An arginine on a strand of the target lay in the midst of the binding site, touched by both helices of the starting design. The target was large ribosomal subunit protein bL9 from Thiobacillus denitrificans, possibly one domain of it, and the design was a 64-residue minibinder. All structures and binding outcomes here were computed, with binding judged from modelled interfaces and never measured.

Target sequence: MQVILMDKVVNLGNLGDVVKVKDGYARNFLIPTGRARRATQANMEAFAAQKAELERIAADKLADAQRRSEKLEGASVTISQKAGVDGRLFGSITNADIAEALQAQGHDVAKADVRLPDGPLKALGEYPVVLSLHSDVSANITVVVVGEQ

Starting binder: GSERERKKRILREIILTLVRVLILLRVLYDSSSSEREKKIIKRIIERVYDASEAVNEELERLSQ

In silico complex, binder last:
């Protein structure tokens, strides 16, 4: 299926690109999230009529992510969790837990923004964590896991 | 113009209108913090997309 992109899609293309994709990818991701339409003549004409608005929306999204990154860069969040004498947590700290702790400090962060490439945190310590706020915008924070009690 | 050409112009205007609706729905989807709300918006997007596809099919039929 050939589609025109209504937004930038990482590893696929930029706003307004016409790309060939598998039908399942279009139907299960691109279409339900409003990121693509079939590349028909009428749809391409409609895209051209709306291009300035789509560019403005994309620019606003980037600027918002940059403002959020400025407030988040270098932030620290402390999470208390029960741990054994060896410093291992009885449970784990997930990206959802980190997002909730940041939200409690007043930050606008979703769990999907939090990158834990090695999975949930399982021990006491200080962890550098990257937040992906936009495909082109990140923030670096520190998560401090301390023993409860 | 012909009745066929008038119908085609109307269908193109409908497509443009539905694209504007889809743009607003995506903005709403992306700004929502509620998974319940996102699920509802995603369902609306799919229905508006299906309507747009039906309009495209009729426009293609009239263009033969």
């Amino acid at each position: 299926m050939q589609v025109i992109l209504m937004d930038k899609v990482v590893n696929l293309g930029n706003l307004g690109d016409v790309v060939k994709v598998k039908d399942g990818y279009a139907r299960n991701f691109l279409i339900p999230t409003g990121r693509a339409r079939r590349a028909t003549q009428a749809n391409m004409e409609a895209f051209a009529a709306q291009k300035a608005e789509l560019e403005r929306i994309a620019a606003d999204k980037l600027a918002d992510a940059q403002r959020r990154s400025e407030k988040l860069e270098g932030a620290s969040v402390t999470i208390s969790q029960k741990a054994g004498v060896d410093g291992r947590l009885f449970g784990s700290i997930t990206n959802a837990d980190i997002a909730e702790a940041l939200q409690a400090q007043g930050h606008d962060v979703a769990k999907a923004d939090v990158r834990l490439p090695d999975g949930p945190l399982k021990a006491l310590g200080e962890y550098p964590v990257v937040l992906s706020l936009h495909s082109d915008v990140s923030a670096n924070i520190t998560v401090v896991v301390v023993g409860e009690q | 113009g012909s009745e066929r050409e008038r119908k085609k112009r109307i269908l193109r205007e409908i497509i443009l209108t539905l694209v504007r609706v889809l743009i607003l729905l995506r903005v709403l989807y992306d700004s929502s913090s509620s998974e319940r709300e996102k699920k509802i918006i995603k369902r609306i997007i799919e229905r508006v997309y299906d309507a747009s596809e039906a309009v495209n099919e009729e426009l293609e039929r009239l263009s033969q």

That arginine was the target's Arg37. The binder's first helix ran along the target's Ala46, Gln50, Leu54 and Ile57, while the second covered its Pro32 and Arg38. Each mutant was made from, and compared with, the best design so far, called the incumbent.

With K42R, computed binding went up. The binder's Lys42, on the second helix, had rested against the target's Pro32. Arginine kept that contact and added a hydrogen bond to the backbone of the target's Asn28, probably helped by its longer reach and extra donors. This mutant became the incumbent.

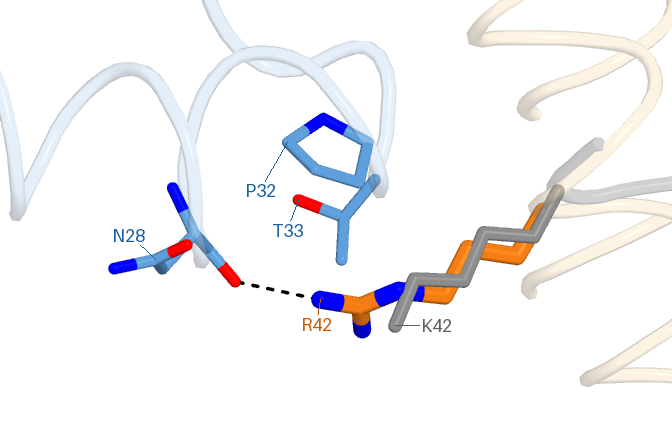
K42R beside the target's Asn28, Pro32 and Thr33, with the old side chain gray, the new one orange and target residues blue. These views use one predicted model apiece and draw its polar contacts as dashes; only those that persist from model to model count as bonds in the text.

R26Q was predicted to be severely damaging. On the first helix, the binder's Arg26 had formed a salt bridge with the target's Asp7 and a hydrogen bond to the backbone of its Met6. The shorter, neutral glutamine could not supply the salt bridge, which may explain why no reliable complex emerged.

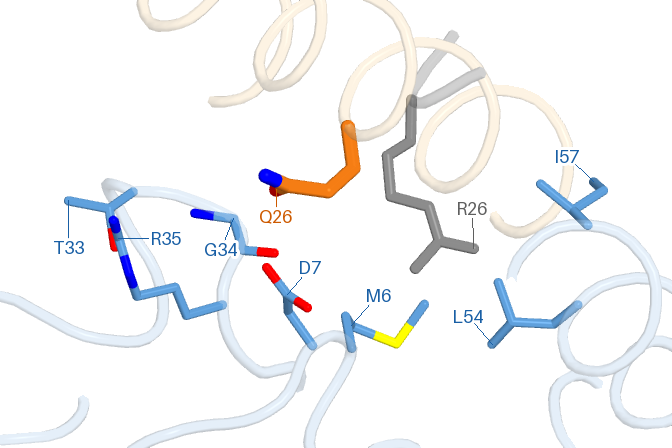
R26Q near the target's Met6, Asp7, Gly34 and Arg35.

Computed binding also went down sharply with E53D. The binder's Glu53 had lain against the target's Arg38 in a salt bridge, and the mutant could not be placed with confidence. Aspartate kept the charge but was a methylene shorter, so reach probably mattered.

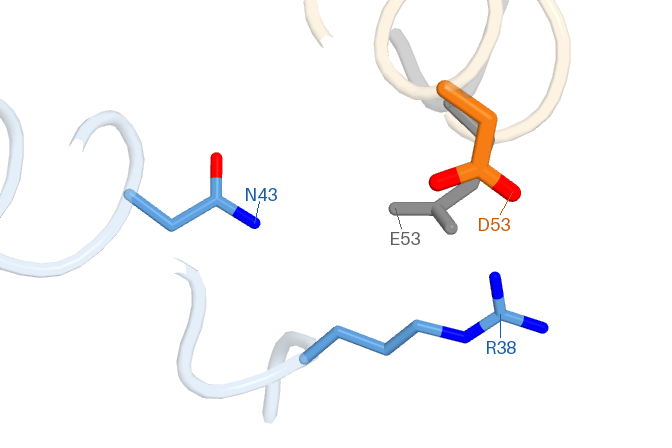
E53D with the target's Arg38 and Asn43.

E46R was predicted to be tolerated. The binder's Glu46 had touched the target's Pro32, whereas arginine found no lasting partner. Neither that contact nor the negative charge seemed essential, and the incumbent stayed.

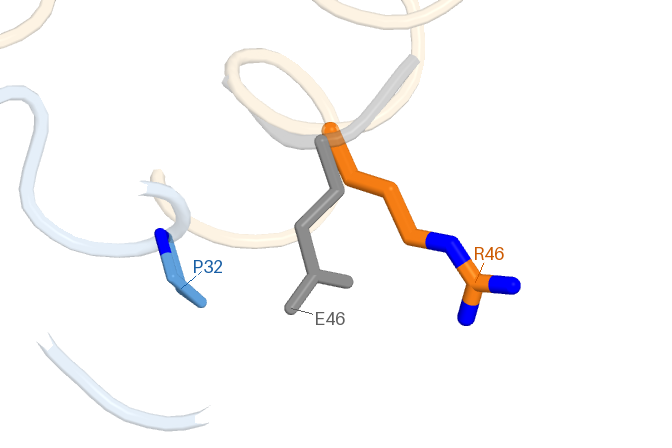
E46R next to the target's Pro32.

I23Q was predicted to impair binding greatly. The binder's Ile23 had nestled against the target's Gln50 and Leu54, which glutamine only grazed, and neighbouring Val27 lost the target's Ile57. A polar amide was apparently a poor substitute for hydrocarbon against this helix.

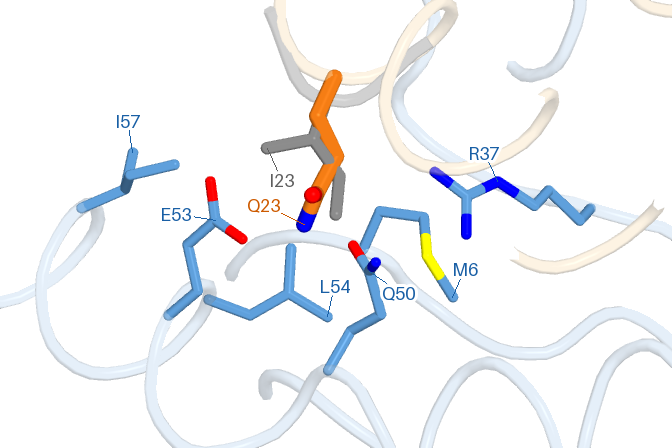
I23Q among the target's Arg37, Gln50, Leu54 and Ile57.

For L16F+D30S+Y49E, computed binding fell steeply, and no dependable pose was found. The binder's Leu16 had contacted the target's Ala46 and Gln50, Asp30 had paired with the target's Arg35, and Tyr49 had covered its Ile31 and Arg37. A salt bridge and an aromatic ring were removed together, so the cause could not be singled out.

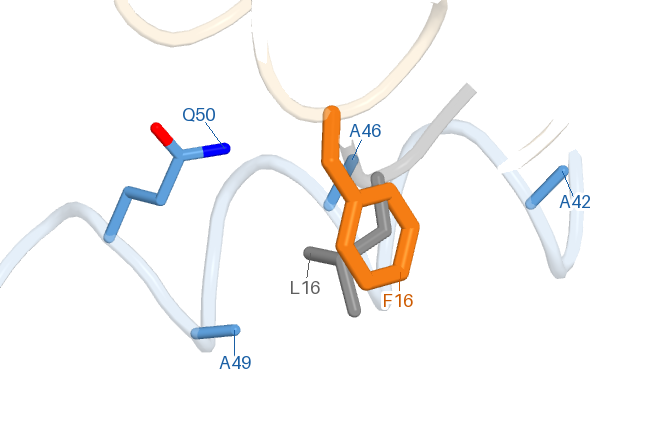
L16F near the target's Ala42, Ala46, Ala49 and Gln50.

E46D was predicted to be highly damaging, leaving the binder without a convincing pose. Loss of Glu46's contact with the target's Pro32 could not explain this, since arginine had given it up harmlessly. Aspartate's weaker preference for helices was one possible reason.

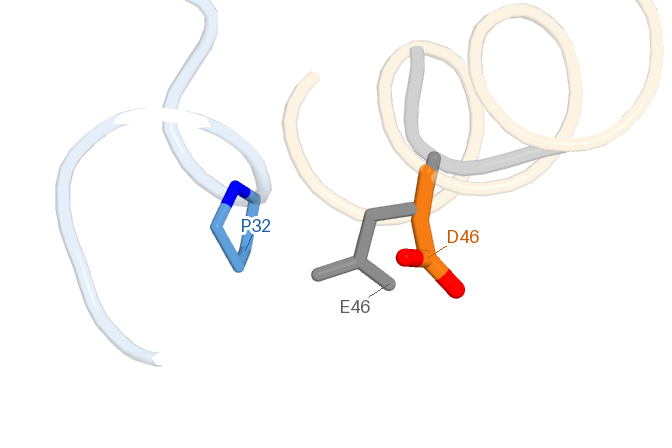
E46D beside the target's Pro32.

I45M sent computed binding far down. The binder's Ile45 had sat on the target's Pro32, while methionine merely brushed its Thr33 and Gly34. The binder's Tyr29 and Asp30 also lost their partners, suggesting that the branched isoleucine had helped seat this whole end of the binder.

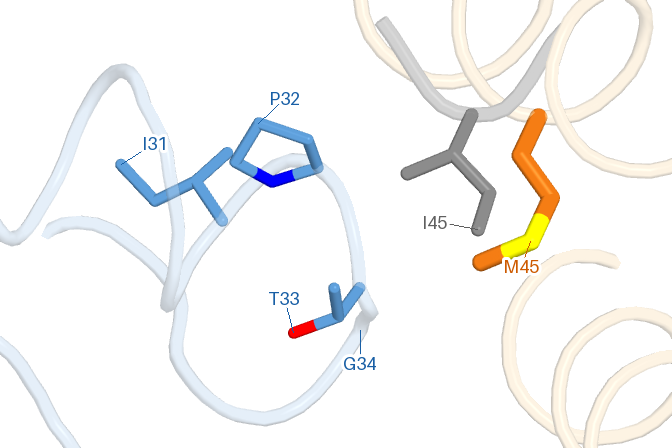
I45M with the target's Ile31, Pro32, Thr33 and Gly34.

V19F was predicted to improve binding. The binder's Val19, on the first helix, had reached the target's Arg37 and Ala46. Phenylalanine kept both and extended to the target's Met6, Phe47 and Gln50, apparently filling a largely nonpolar hollow. The binder's Asp30 gained a salt bridge with the target's Lys61, although Ser52 lost its hydrogen bond to the target's Arg37. This mutant took over as the incumbent.

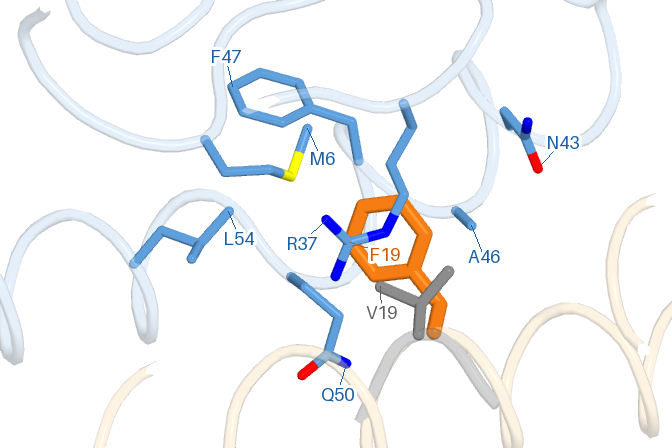
V19F among the target's Met6, Arg37, Ala46, Phe47 and Gln50.

F19W+L22W+I45W was predicted to impair binding severely. The binder's Trp19 kept the phenylalanine's contacts and hydrogen-bonded to the target's Asn43, and Trp22 added the target's Met6 to leucine's contact with Arg37. Trp45, however, moved from the target's Pro32 to Gly34, and the binder's Tyr29 lost the target's Thr33. The combined bulk may have unseated the helices despite the new contacts.

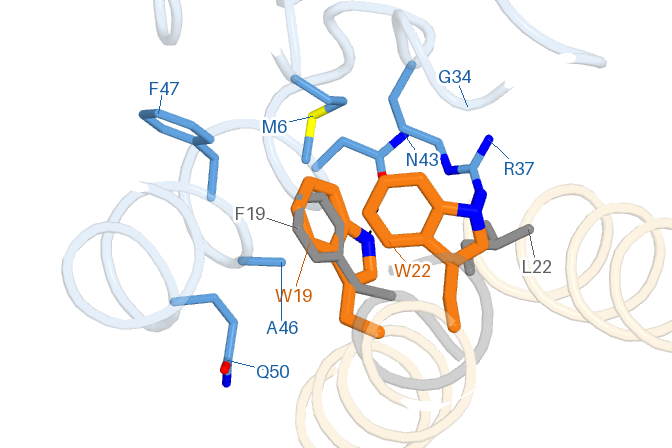
F19W and L22W near the target's Met6, Arg37, Asn43 and Phe47.

With L22K+V27T+Y49F, computed binding went down heavily and the pose became uncertain. The binder's Leu22 and Tyr49 had both leaned on the target's Arg37, and Val27 on its Ile57. Lysine beside an arginine was a plausible liability, but the added hydroxyl at binder position 27 or the missing one at 49 could also have counted.

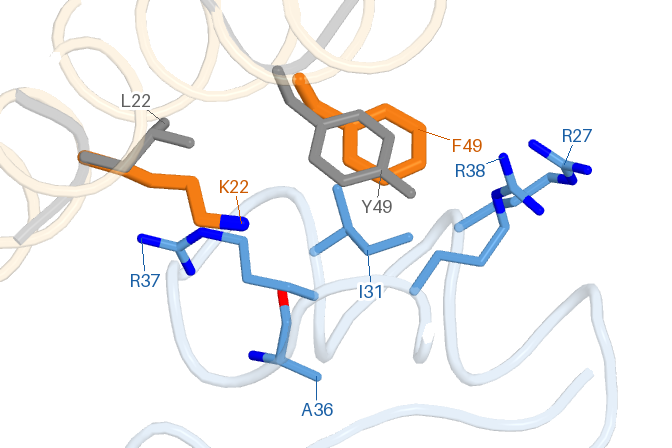
Y49F and L22K, laid onto the incumbent's pose, with the target's Arg27, Ile31, Arg37 and Arg38.

R20H+R42K+I45V was predicted to be strongly damaging. The binder's His20 hydrogen-bonded to the target's Gln50, where arginine had simply packed, and Lys42 and Val45 still touched the target's Pro32. Yet the bond to the target's Asn28 was gone, and the binder's Glu46 and Tyr49 lost the target's Pro32 and Arg37 respectively. The second helix seemed to have loosened, though no substitution was isolated.

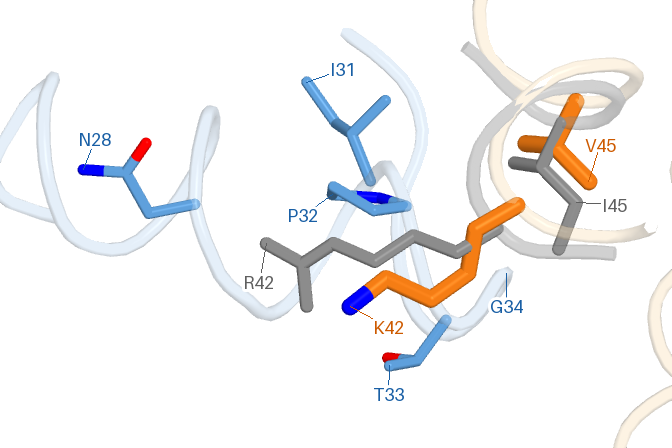
I45V and R42K around the target's Asn28, Ile31 and Pro32.

N56D left computed binding about level. The binder's Asn56 had hydrogen-bonded to the target's Thr40 and Asn43. Aspartate kept Thr40 and traded Asn43 for a salt bridge with the target's Arg38, seemingly an even exchange, and it was not carried forward.

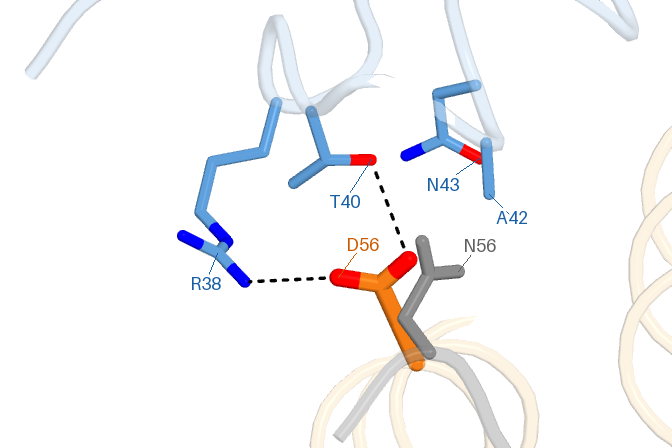
N56D with the target's Arg38, Thr40 and Asn43.

Computed binding dropped far with L22F+D30G+E60D. The binder's Phe22 reached beyond the target's Arg37 to Met6 and Gly34, but Gly30 gave up the salt bridges to the target's Arg35 and Lys61. Binder position 60 lost only a faint touch on the target's Arg38 and Thr40. The missing salt bridges and glycine's tendency to weaken helices were likely, though unproven, causes.

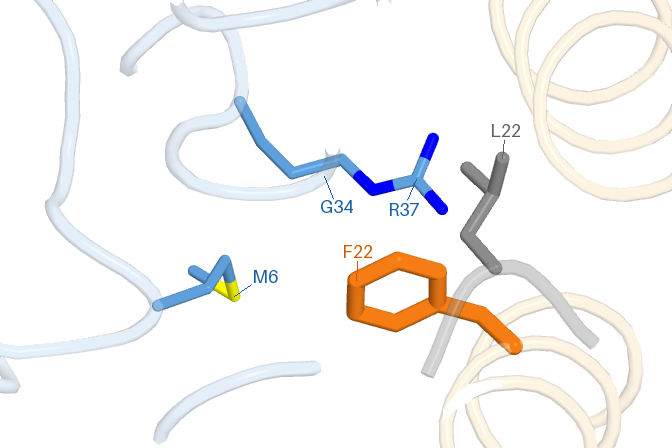
L22F beside the target's Met6, Gly34 and Arg37.

Y29E was predicted to impair binding drastically, and no trustworthy complex was obtained. The binder's Tyr29 had lain against the target's Thr33, and a flexible, charged glutamate probably could not replace the ring's broad surface.

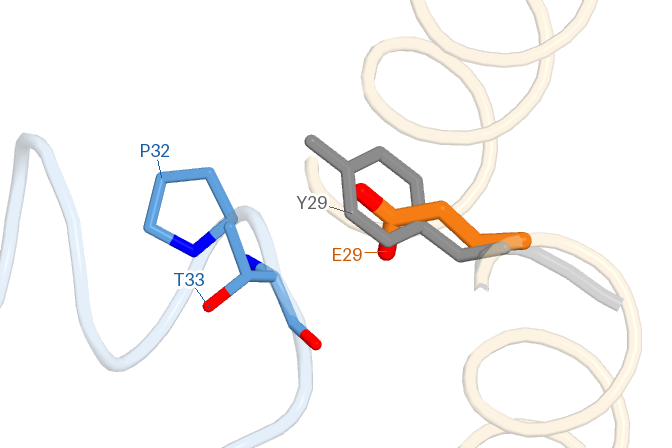
Y29E, laid onto the incumbent's pose, near the target's Pro32 and Thr33.

L16F on its own was predicted to be tolerated. The binder's Leu16 had touched the target's Ala46, and phenylalanine spread onto its Glu45 and Ala49 without clear benefit, so leucine stayed. This pointed toward D30S or Y49E in the earlier triple mutant, although the incumbent had since changed.

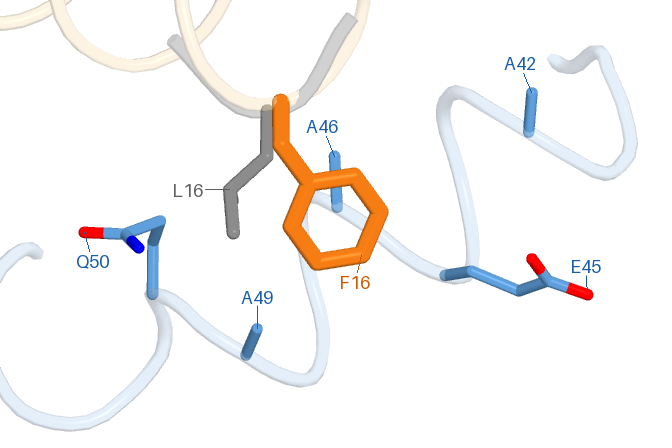
L16F with the target's Glu45, Ala46 and Ala49.

R26Q+I40E+E46M was predicted to be advantageous, and it became the incumbent. The binder's Gln26 touched only the target's Gly34, giving up arginine's backbone hydrogen bonds and salt bridge to the target's Asp7, but also escaping the like charge of its Lys61. The binder's Met46 added the target's Ile31 to the Pro32 contact, while position 40 had no lasting target contact before or after. R26Q alone had been damaging, so its effect seemed to depend on the accompanying substitutions or on Phe19, acquired in between. Methionine suited the nonpolar patch, but could not be credited separately.

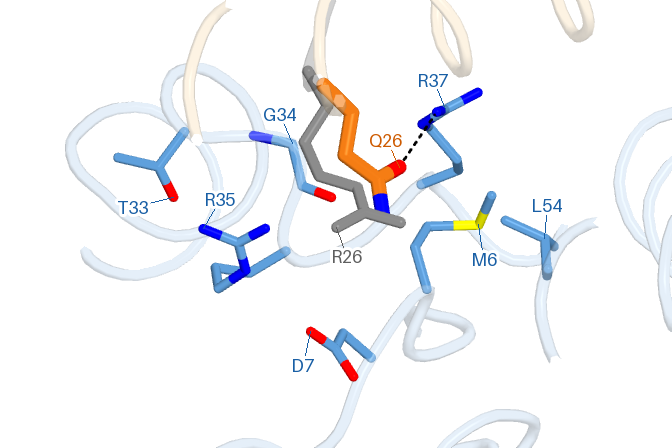
R26Q near the target's Met6, Asp7, Gly34 and Arg35.

R20K made no real difference to computed binding. Lysine at binder position 20 lay against the target's Gln50 as arginine had, suggesting that either long side chain would serve. The incumbent was retained.

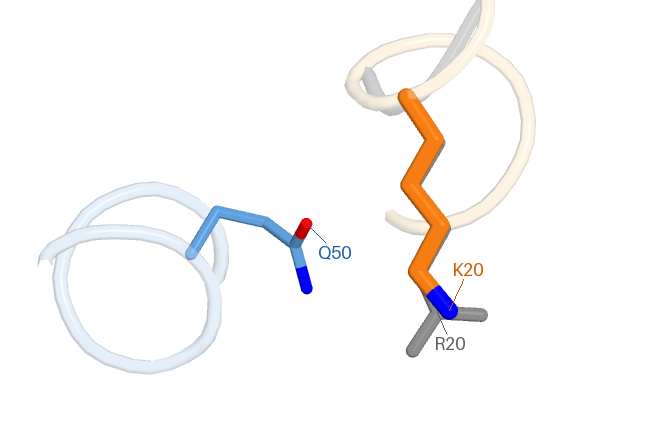
R20K next to the target's Gln50.

The best design overall carried V19F+R26Q+I40E+K42R+E46M. It had a confidently modelled interface and was predicted to bind far better than the starting design.

Final binder: GSERERKKRILREIILTLFRVLILLQVLYDSSSSEREKKEIRRIIMRVYDASEAVNEELERLSQ

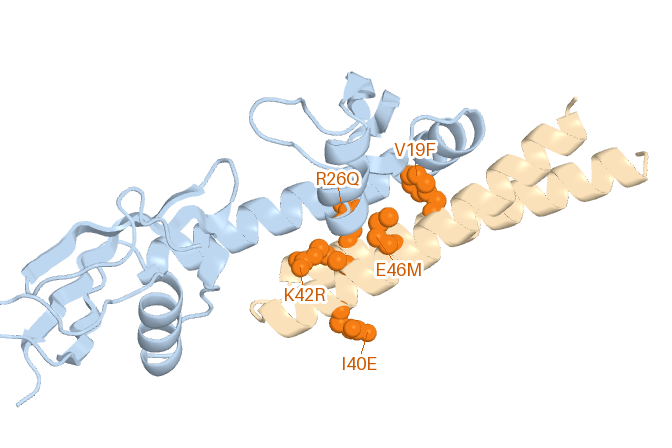
The final complex, with the target pale blue, the binder pale orange and side chains that differ from the start as orange spheres.

On the binder's first helix, the predictions favored phenylalanine at 19 for the hollow by the target's Met6 and Phe47, isoleucine at 23 against its Leu54, and tyrosine at 29 against its Thr33. Around the target's Ile31 and Pro32, they favored the binder's Arg42 and Ile45, with Met46 supported only in combination. The binder's Glu53 appeared to need its full length to reach the target's Arg38. Its Leu22, Asp30 and Tyr49 seemed worth keeping, though they were changed only in groups.

Binder positions 16, 20 and 56 accepted similar side chains, and the best choice at 26 depended on context. The predictions argued against glutamine at 23, glutamate at 29, methionine at 45, aspartate at 46 or 53, and several tryptophans at once.